# Designing a nanobody against DNA gyrase subunit A

The target is DNA gyrase subunit A from Microbacterium, possibly a single domain of it.

Target sequence: MTADRKNLLTRREIVAAYVAVLDRLDEFVQICATTQGGRDQVRAAVQDAFGLTEIPSEAVLTMQMHRLSPPERQKVRDELAALDAEIERNGY

Starting nanobody, numbered sequentially along the chain: EVQLVESGGGVVQPGGSLRLSCVASRIYYSLDFAAWYRQTPGNQRDWLATIISDELIQYADSVKGRFTVSRDNAKNTVYLQMNSLRPEDTALYYCRDFFDDYWGQGTLVTVSS

The two are predicted to dock like this:
Amino acid sequence: MTADRKNLLTRREIVAAYVAVLDRLDEFVQICATTQGGRDQVRAAVQDAFGLTEIPSEAVLTMQMHRLSPPERQKVRDELAALDAEIERNGY
Amino acid sequence: EVQLVESGGGVVQPGGSLRLSCVASRIYYSLDFAAWYRQTPGNQRDWLATIISDELIQYADSVKGRFTVSRDNAKNTVYLQMNSLRPEDTALYYCRDFFDDYWGQGTLVTVSS
């Protein structure tokens, strides 16, 4: 896997996870607020509920609260579309 | 508008070390994730590393084991520690916030005997 492919696919995974969490924000917050145990248990619960792998699950747990605003949500969706276009353009 | 500013570049002999810094231009800006890239003349920028958390850092195979990324959130600063430098590491080095498509001037690293 080339470095550009690895970087691009990882970025896409993270941005897609942001979209998924922001689209089901109340569920995400409920999981974080009610899961017993530590950070590893919260990450595992988020992974299970959203069908994510470890990297994007860790990333969404560090999502800054300002990303919840409608303009920021749109920026995240736009970035996902741009990444998908770039992935297709490069044949990955 | 946030700008990222790279510093710490210089001239070093093969086998040497340098530490690069990347700082946000605004006091209250907090980085989501940071990434390091480098560029040689006539080529595209090469991705080197991304820090997702203090414990989850991805490296390109070409620099794994020689370069280390870290961050100091109190200073809003990301570092690239470069060890065992080789002439092929000579490049202009850039940092980038994850969602920011803005590229600064970079910091030049020259590895030469």

All structures and outcomes here are computed predictions, untested by experiment.

## CDR1 and the hydrophobic contacts

The first mutant changes the binder's aspartate 32 to threonine and phenylalanine 33 to tyrosine, both in CDR1. Asp32 hydrogen-bonds to target Gln64 and pairs with Arg67; Phe33 rests against target Tyr18 and Ala59. Predicted binding is greatly reduced. Tyr33 adds hydrogen bonds and Thr32 loses the salt bridge, but their effects cannot be separated.

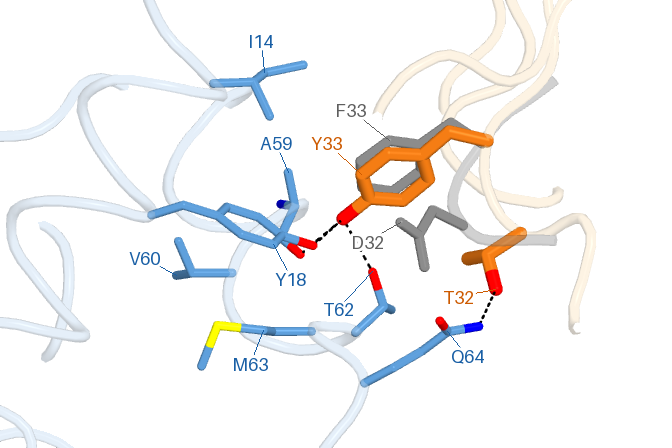
Mutations to Thr32 and Tyr33 near target Tyr18, Ala59 and Gln64, with old side chains gray, new ones orange and target residues blue. In every panel, a dashed line is a polar contact in that particular model; some don't hold up in repeat predictions, and the text doesn't count them.

Again from the start, phenylalanine 33 goes to valine and CDR3 phenylalanine 99 to isoleucine. Phe99 lies against target Val15, Tyr18, Arg67 and Glu79. Predicted binding is improved, making this the best design so far. Val33 only grazes the target, while Ile99 meets Tyr18, Arg67 and Val76. Smaller side chains may fit better around Tyr18.

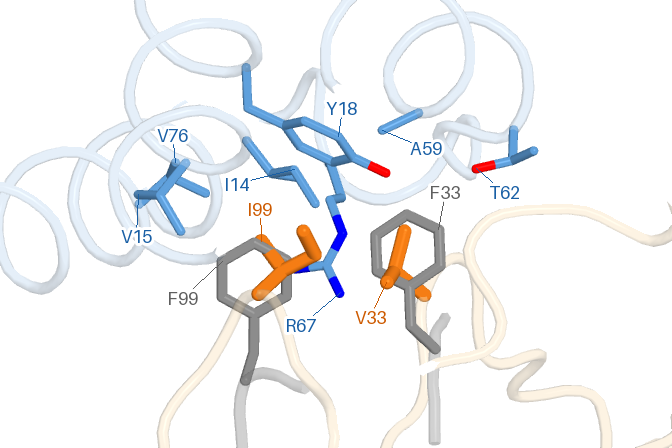
Mutations to Val33 and Ile99 near target Tyr18, Ala59 and Val76.

Next come CDR2 isoleucine 52 to leucine and CDR3 phenylalanine 98 to leucine. Ile52 contacts target Ile14, Glu58 and Ala59; Phe98 covers Asn7, Arg11 and Ile14. This mutant is expected to be a much weaker binder. No reliable binding geometry emerges to explain why.

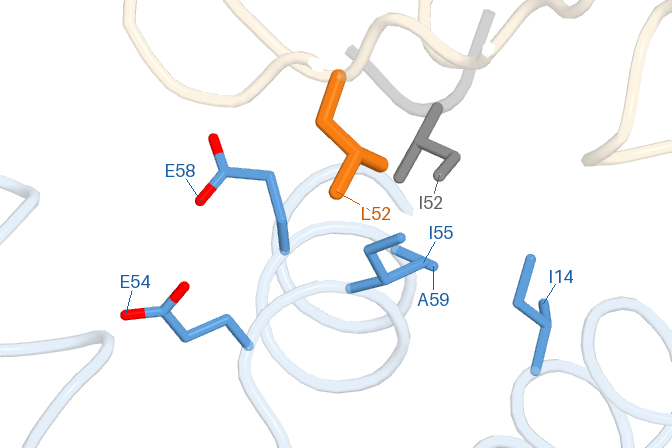
The mutation to Leu52 near target Ile14, Glu58 and Ala59.

Changing only phenylalanine 98 to tryptophan revisits that contact with target Asn7, Arg11 and Ile14. It is expected to enhance affinity and is carried forward. Trp98 keeps the same partners, including a backbone hydrogen bond to Arg11, and its larger ring probably covers this helix more fully.

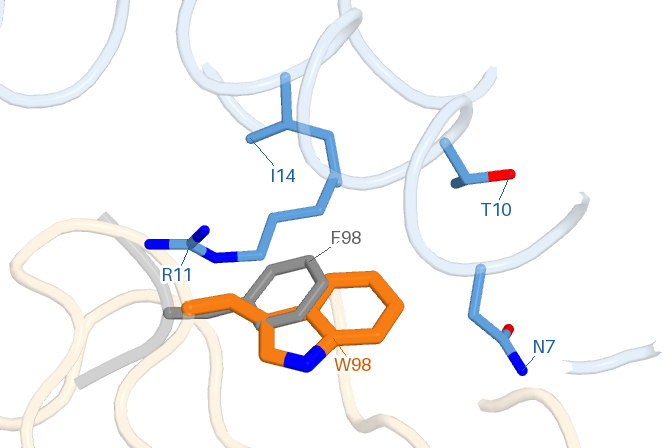
The mutation to Trp98 near target Asn7, Arg11 and Ile14.

Also in CDR3, aspartate 97 goes to leucine and isoleucine 99 to leucine. Asp97 just brushes target Arg11, while Ile99 leans on Tyr18 and Arg67. Predicted binding is sharply reduced. The complex is too uncertain to reveal a cause.

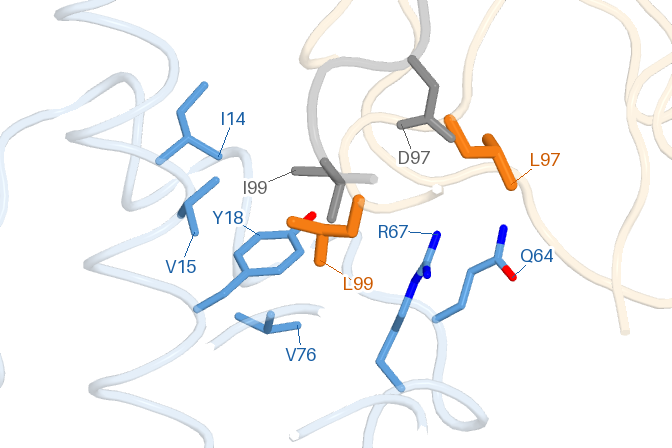
Mutations to Leu97 and Leu99 near target Tyr18 and Arg67.

## The CDR1 and CDR2 edges

Valine 33 to histidine is paired with CDR2 glutamate 55 to glutamine. Val33 now touches target Ile14, and Glu55 scarcely reaches Glu58. The pair is expected to reduce affinity greatly. His33 hydrogen-bonds to target Tyr18 and Gln55 meets Arg39, but binder Asp32 loses its bonds to Tyr18 and Arg67. The larger polar ring may displace its neighbor.

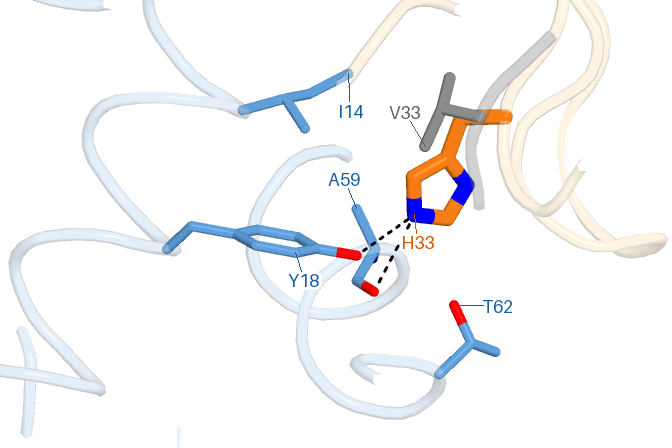
The mutation to His33 near target Ile14, Tyr18 and Ala59.

Aspartate 54 to glutamate alters a CDR2 residue with no consistent target contact. Predicted binding is essentially unchanged, and Asp54 stays. Glu54 finds no partner either.

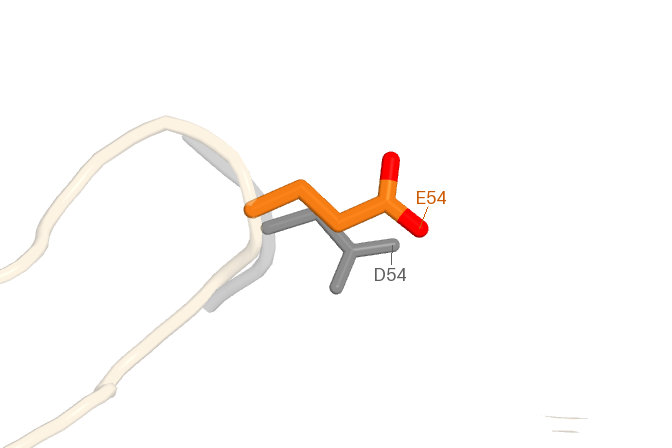
The mutation to Glu54, with no target residue close enough to draw.

Serine 30 to asparagine affects a CDR1 residue whose backbone hydrogen-bonds to target Gln64. Predicted binding is again about the same, and Ser30 stays. Asn30 preserves the bond, which needs no particular side chain.

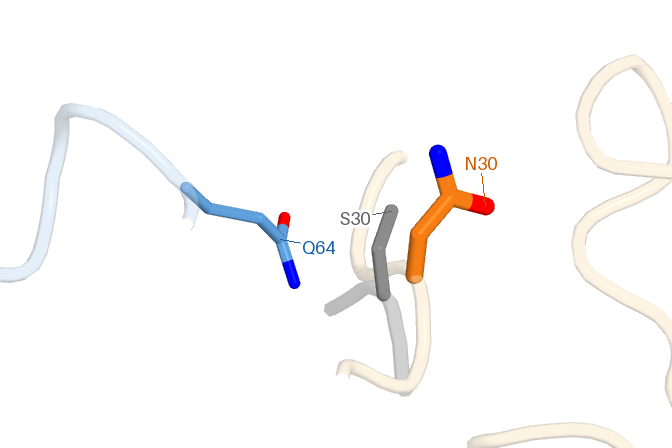
The mutation to Asn30 beside target Gln64.

Another mutant combines CDR2 leucine 56 to tryptophan with isoleucine 99 to leucine. Leu56 sits against target Ile55 and Glu58, and Ile99 against Tyr18 and Arg67. It is expected to be a weaker binder. Both replacements touch more of the target, but binder Ser30 and Asp32 lose hydrogen bonds to Gln64, perhaps reflecting a shifted fit.

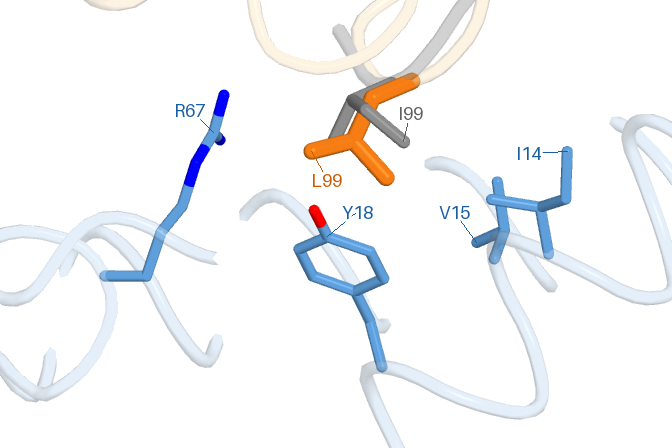
The mutation to Leu99 near target Val15, Tyr18 and Arg67.

Aspartate 32 to leucine replaces a side chain that hydrogen-bonds to target Tyr18 and Gln64 and forms a salt bridge with Arg67. Predicted binding is about unchanged, and Asp32 is retained. Leu32 merely rests on Gln64. The polar bonds may barely repay the cost of stripping water from a charged group.

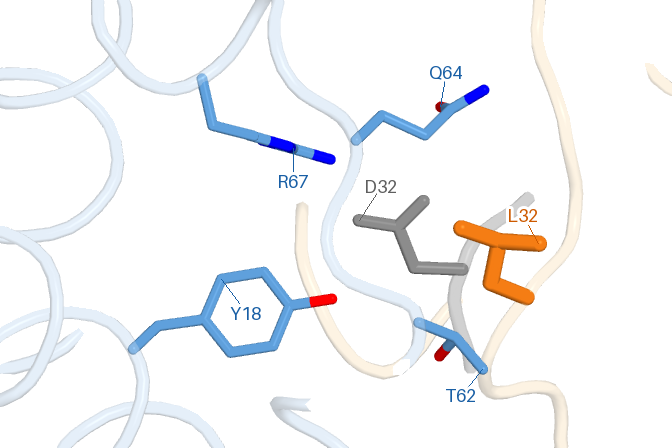
The mutation to Leu32 near target Tyr18, Gln64 and Arg67.

## CDR3 and its charged surroundings

Isoleucine 99 to leucine now accompanies aspartate 101 to arginine. Ile99 contacts target Tyr18 and Arg67; Asp101 pairs with Arg11 but lies near negatively charged Glu79. Predicted binding is reduced. Leu99 adds target Val15 and Val76, while Arg101 touches Glu79 without forming a salt bridge. The lost Arg11 pairing could matter, as could the leucine.

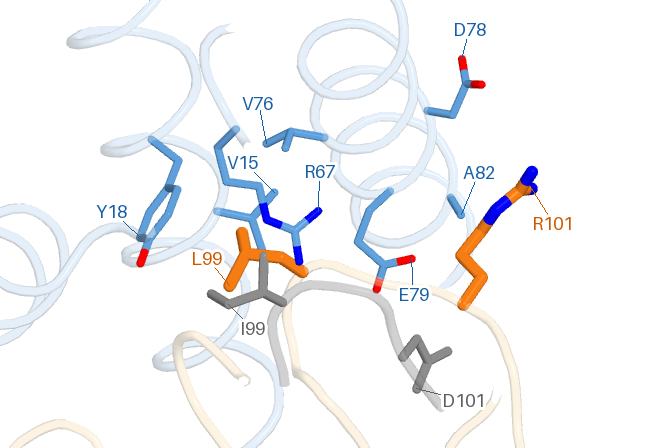
Mutations to Leu99 and Arg101 near target Tyr18, Val76 and Glu79.

Arginine 96 to tryptophan comes with tryptophan 98 to tyrosine. Arg96 lies against target Arg11 despite their like charges, and Trp98 spans Asn7, Arg11 and Ile14. A much weaker binder is expected. Trp96 still touches Arg11, but Tyr98 misses Asn7. Lost coverage or added bulk may outweigh any relief from repulsion.

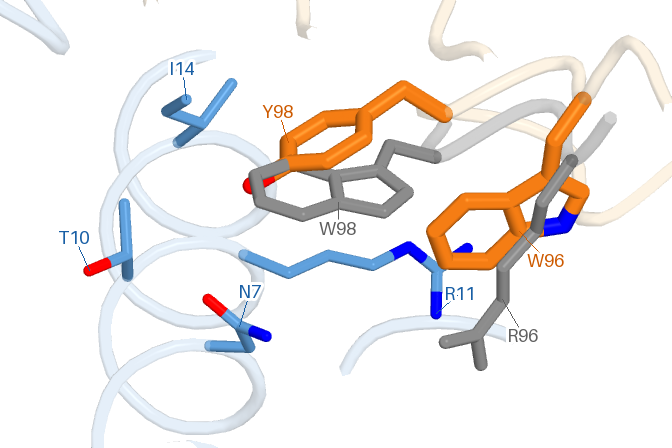
Mutations to Trp96 and Tyr98 near target Asn7, Arg11 and Ile14.

The next mutant takes leucine 56 to glutamine and CDR3 aspartate 100 to threonine. Leu56 contacts target Ile55 and Glu58; Asp100 forms salt bridges with Arg67 and Lys75 but sits near Glu72. Predicted binding is improved, and this becomes the best design so far. Gln56 keeps the same partners, Thr100 hydrogen-bonds to Arg67 and touches Lys75, and binder Tyr29 gains target His66 and Arg67. A neutral side chain may suit the mixed charges around position 100, though either mutation could be responsible.

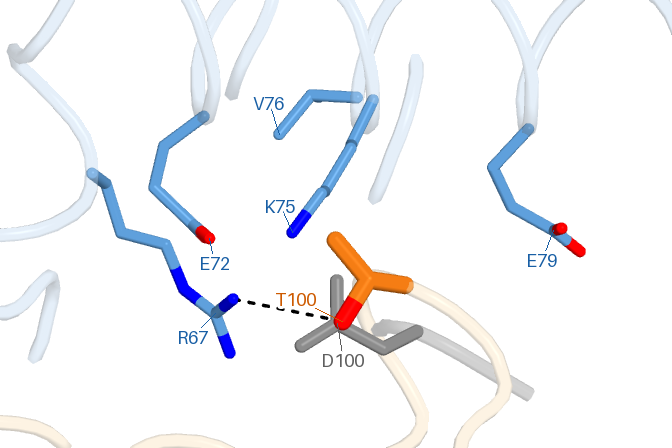
The mutation to Thr100 near target Arg67, Glu72 and Lys75.

Aspartate 97 to glutamine is joined by isoleucine 99 to glycine. Asp97 now pairs with target Arg67, and Ile99 nestles against Tyr18, Arg67 and Val76. Together they are expected to reduce affinity substantially. Gln97 loses the salt bridge, and Gly99 offers only backbone bonds, to target Val76 and Glu79. Glycine probably leaves a hydrophobic space unfilled and loosens the loop.

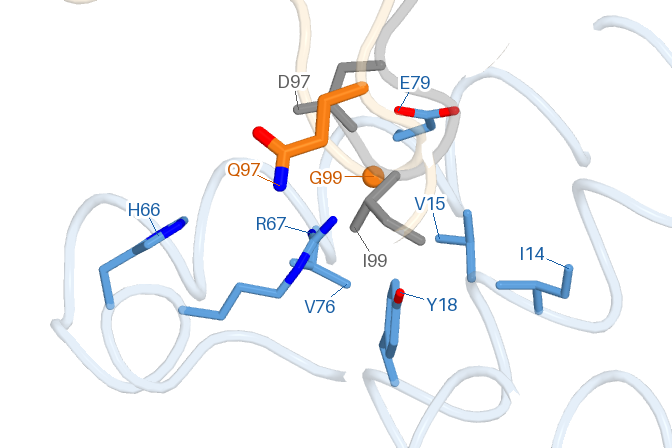
Mutations to Gln97 and Gly99 near target Tyr18, Arg67 and Val76.

## Around target Ile14 and Glu58

Valine 33 to glutamine is combined with isoleucine 99 to leucine. Val33 touches target Ile14, and Ile99 touches Tyr18, Arg67 and Val76. Predicted binding is greatly reduced. Gln33 hydrogen-bonds to target Ala59 and Thr62, while binder Ile52 loses its backbone bond to Thr62 and Leu99 misses Val76. Every Leu99 mutant so far fares worse, although each carries another mutation.

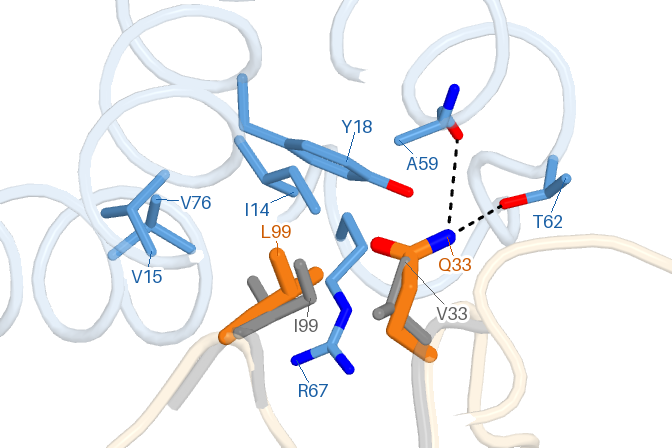
Mutations to Gln33 and Leu99 near target Tyr18, Ala59 and Thr62.

In CDR2, serine 53 goes to tyrosine and glutamine 56 to histidine. Ser53 hydrogen-bonds to target Glu58, and Gln56 lies against Ile55 and Glu58. The result is expected to be a far weaker binder. Tyr53 trades its hydrogen bond for contact with Thr62, His56 misses Ile55, and binder Val33 and Ile52 leave target Ile14. The rings may be too bulky here.

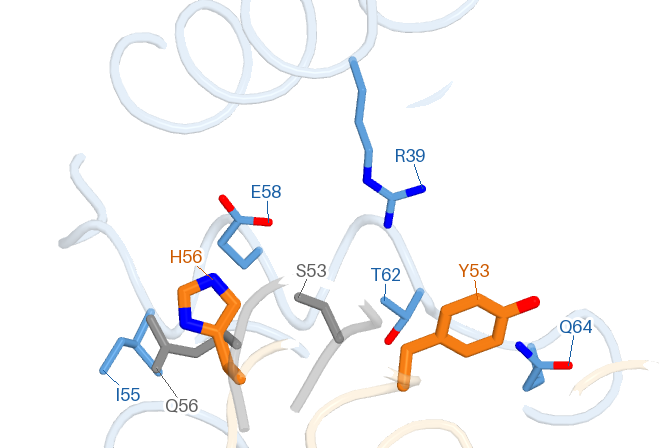
Mutations to Tyr53 and His56 near target Ile55, Glu58 and Thr62.

Serine 30 to histidine is tried with tryptophan 98 to glutamate. Ser30 contacts target Gln64 and His66, while Trp98 covers Asn7, Arg11 and Ile14. Predicted binding is reduced. His30 keeps serine's contacts, whereas Glu98 gains a salt bridge with Arg11 but abandons Asn7 and Ile14. Charge pairing seems a poor substitute for the ring.

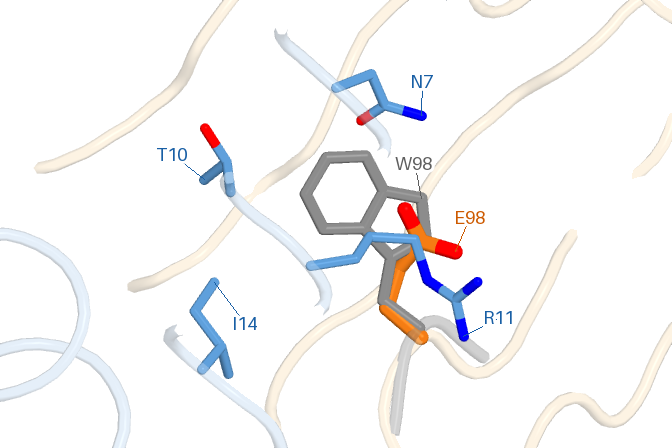
The mutation to Glu98 near target Asn7, Arg11 and Ile14.

Isoleucine 52 to asparagine comes with threonine 100 to alanine. Ile52 fits among target Ile14, Ile55, Glu58 and Ala59; Thr100 contacts Arg67 and Lys75. These mutations are expected to reduce affinity sharply. Both new side chains hardly reach the target, so lost packing and the missing Arg67 hydrogen bond are likely causes.

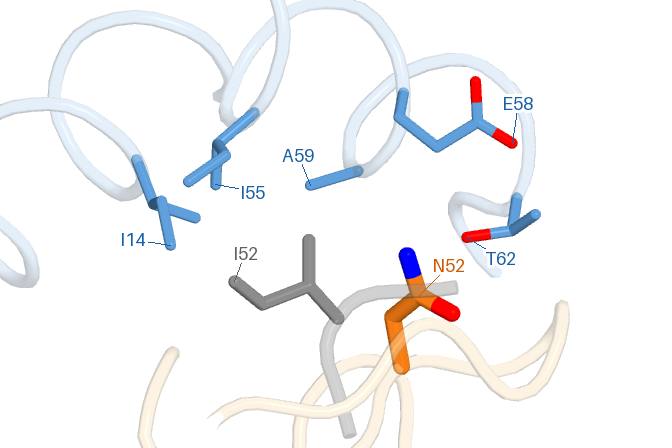
The mutation to Asn52 near target Ile14, Ile55 and Ala59.

## What this target wants from a binder

The best design overall carries Val33, Gln56, Trp98, Ile99 and Thr100. Its interface is confidently modelled, and it is expected to be a much stronger binder than the start.

Final sequence: EVQLVESGGGVVQPGGSLRLSCVASRIYYSLDVAAWYRQTPGNQRDWLATIISDEQIQYADSVKGRFTVSRDNAKNTVYLQMNSLRPEDTALYYCRDWITDYWGQGTLVTVSS

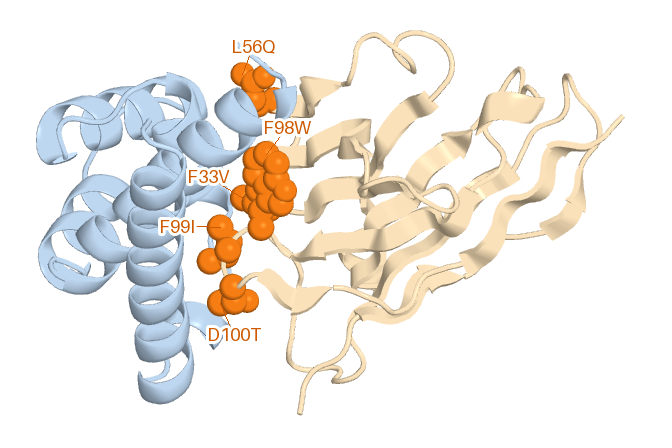
The final complex, with the target pale blue, the binder pale orange and side chains that differ from the start as orange spheres.

The predictions favor a large aromatic ring at binder position 98, across target Asn7, Arg11 and Ile14; tryptophan there is the only improvement isolated by a single mutation. Paired mutations point to branched hydrophobic side chains nearby: Val33 and Ile52 by target Ile14, and Ile99 against Tyr18, Arg67 and Val76.

Around this core, the predictions favor modest polar side chains: Ser53 and Gln56 by target Glu58, and Thr100 by Arg67 and Lys75, with Asp97 pairing with Arg67. Binder positions 30, 32 and 54 tolerate the single mutations tried.

The models argue against larger polar residues at 33, rings at 53 or 56, and replacing Ile52 or Ile99, even with leucine, though all these warnings rest on double mutants. Extra hydrogen bonds or salt bridges do not reliably improve predicted binding, especially when hydrophobic packing is given up for them.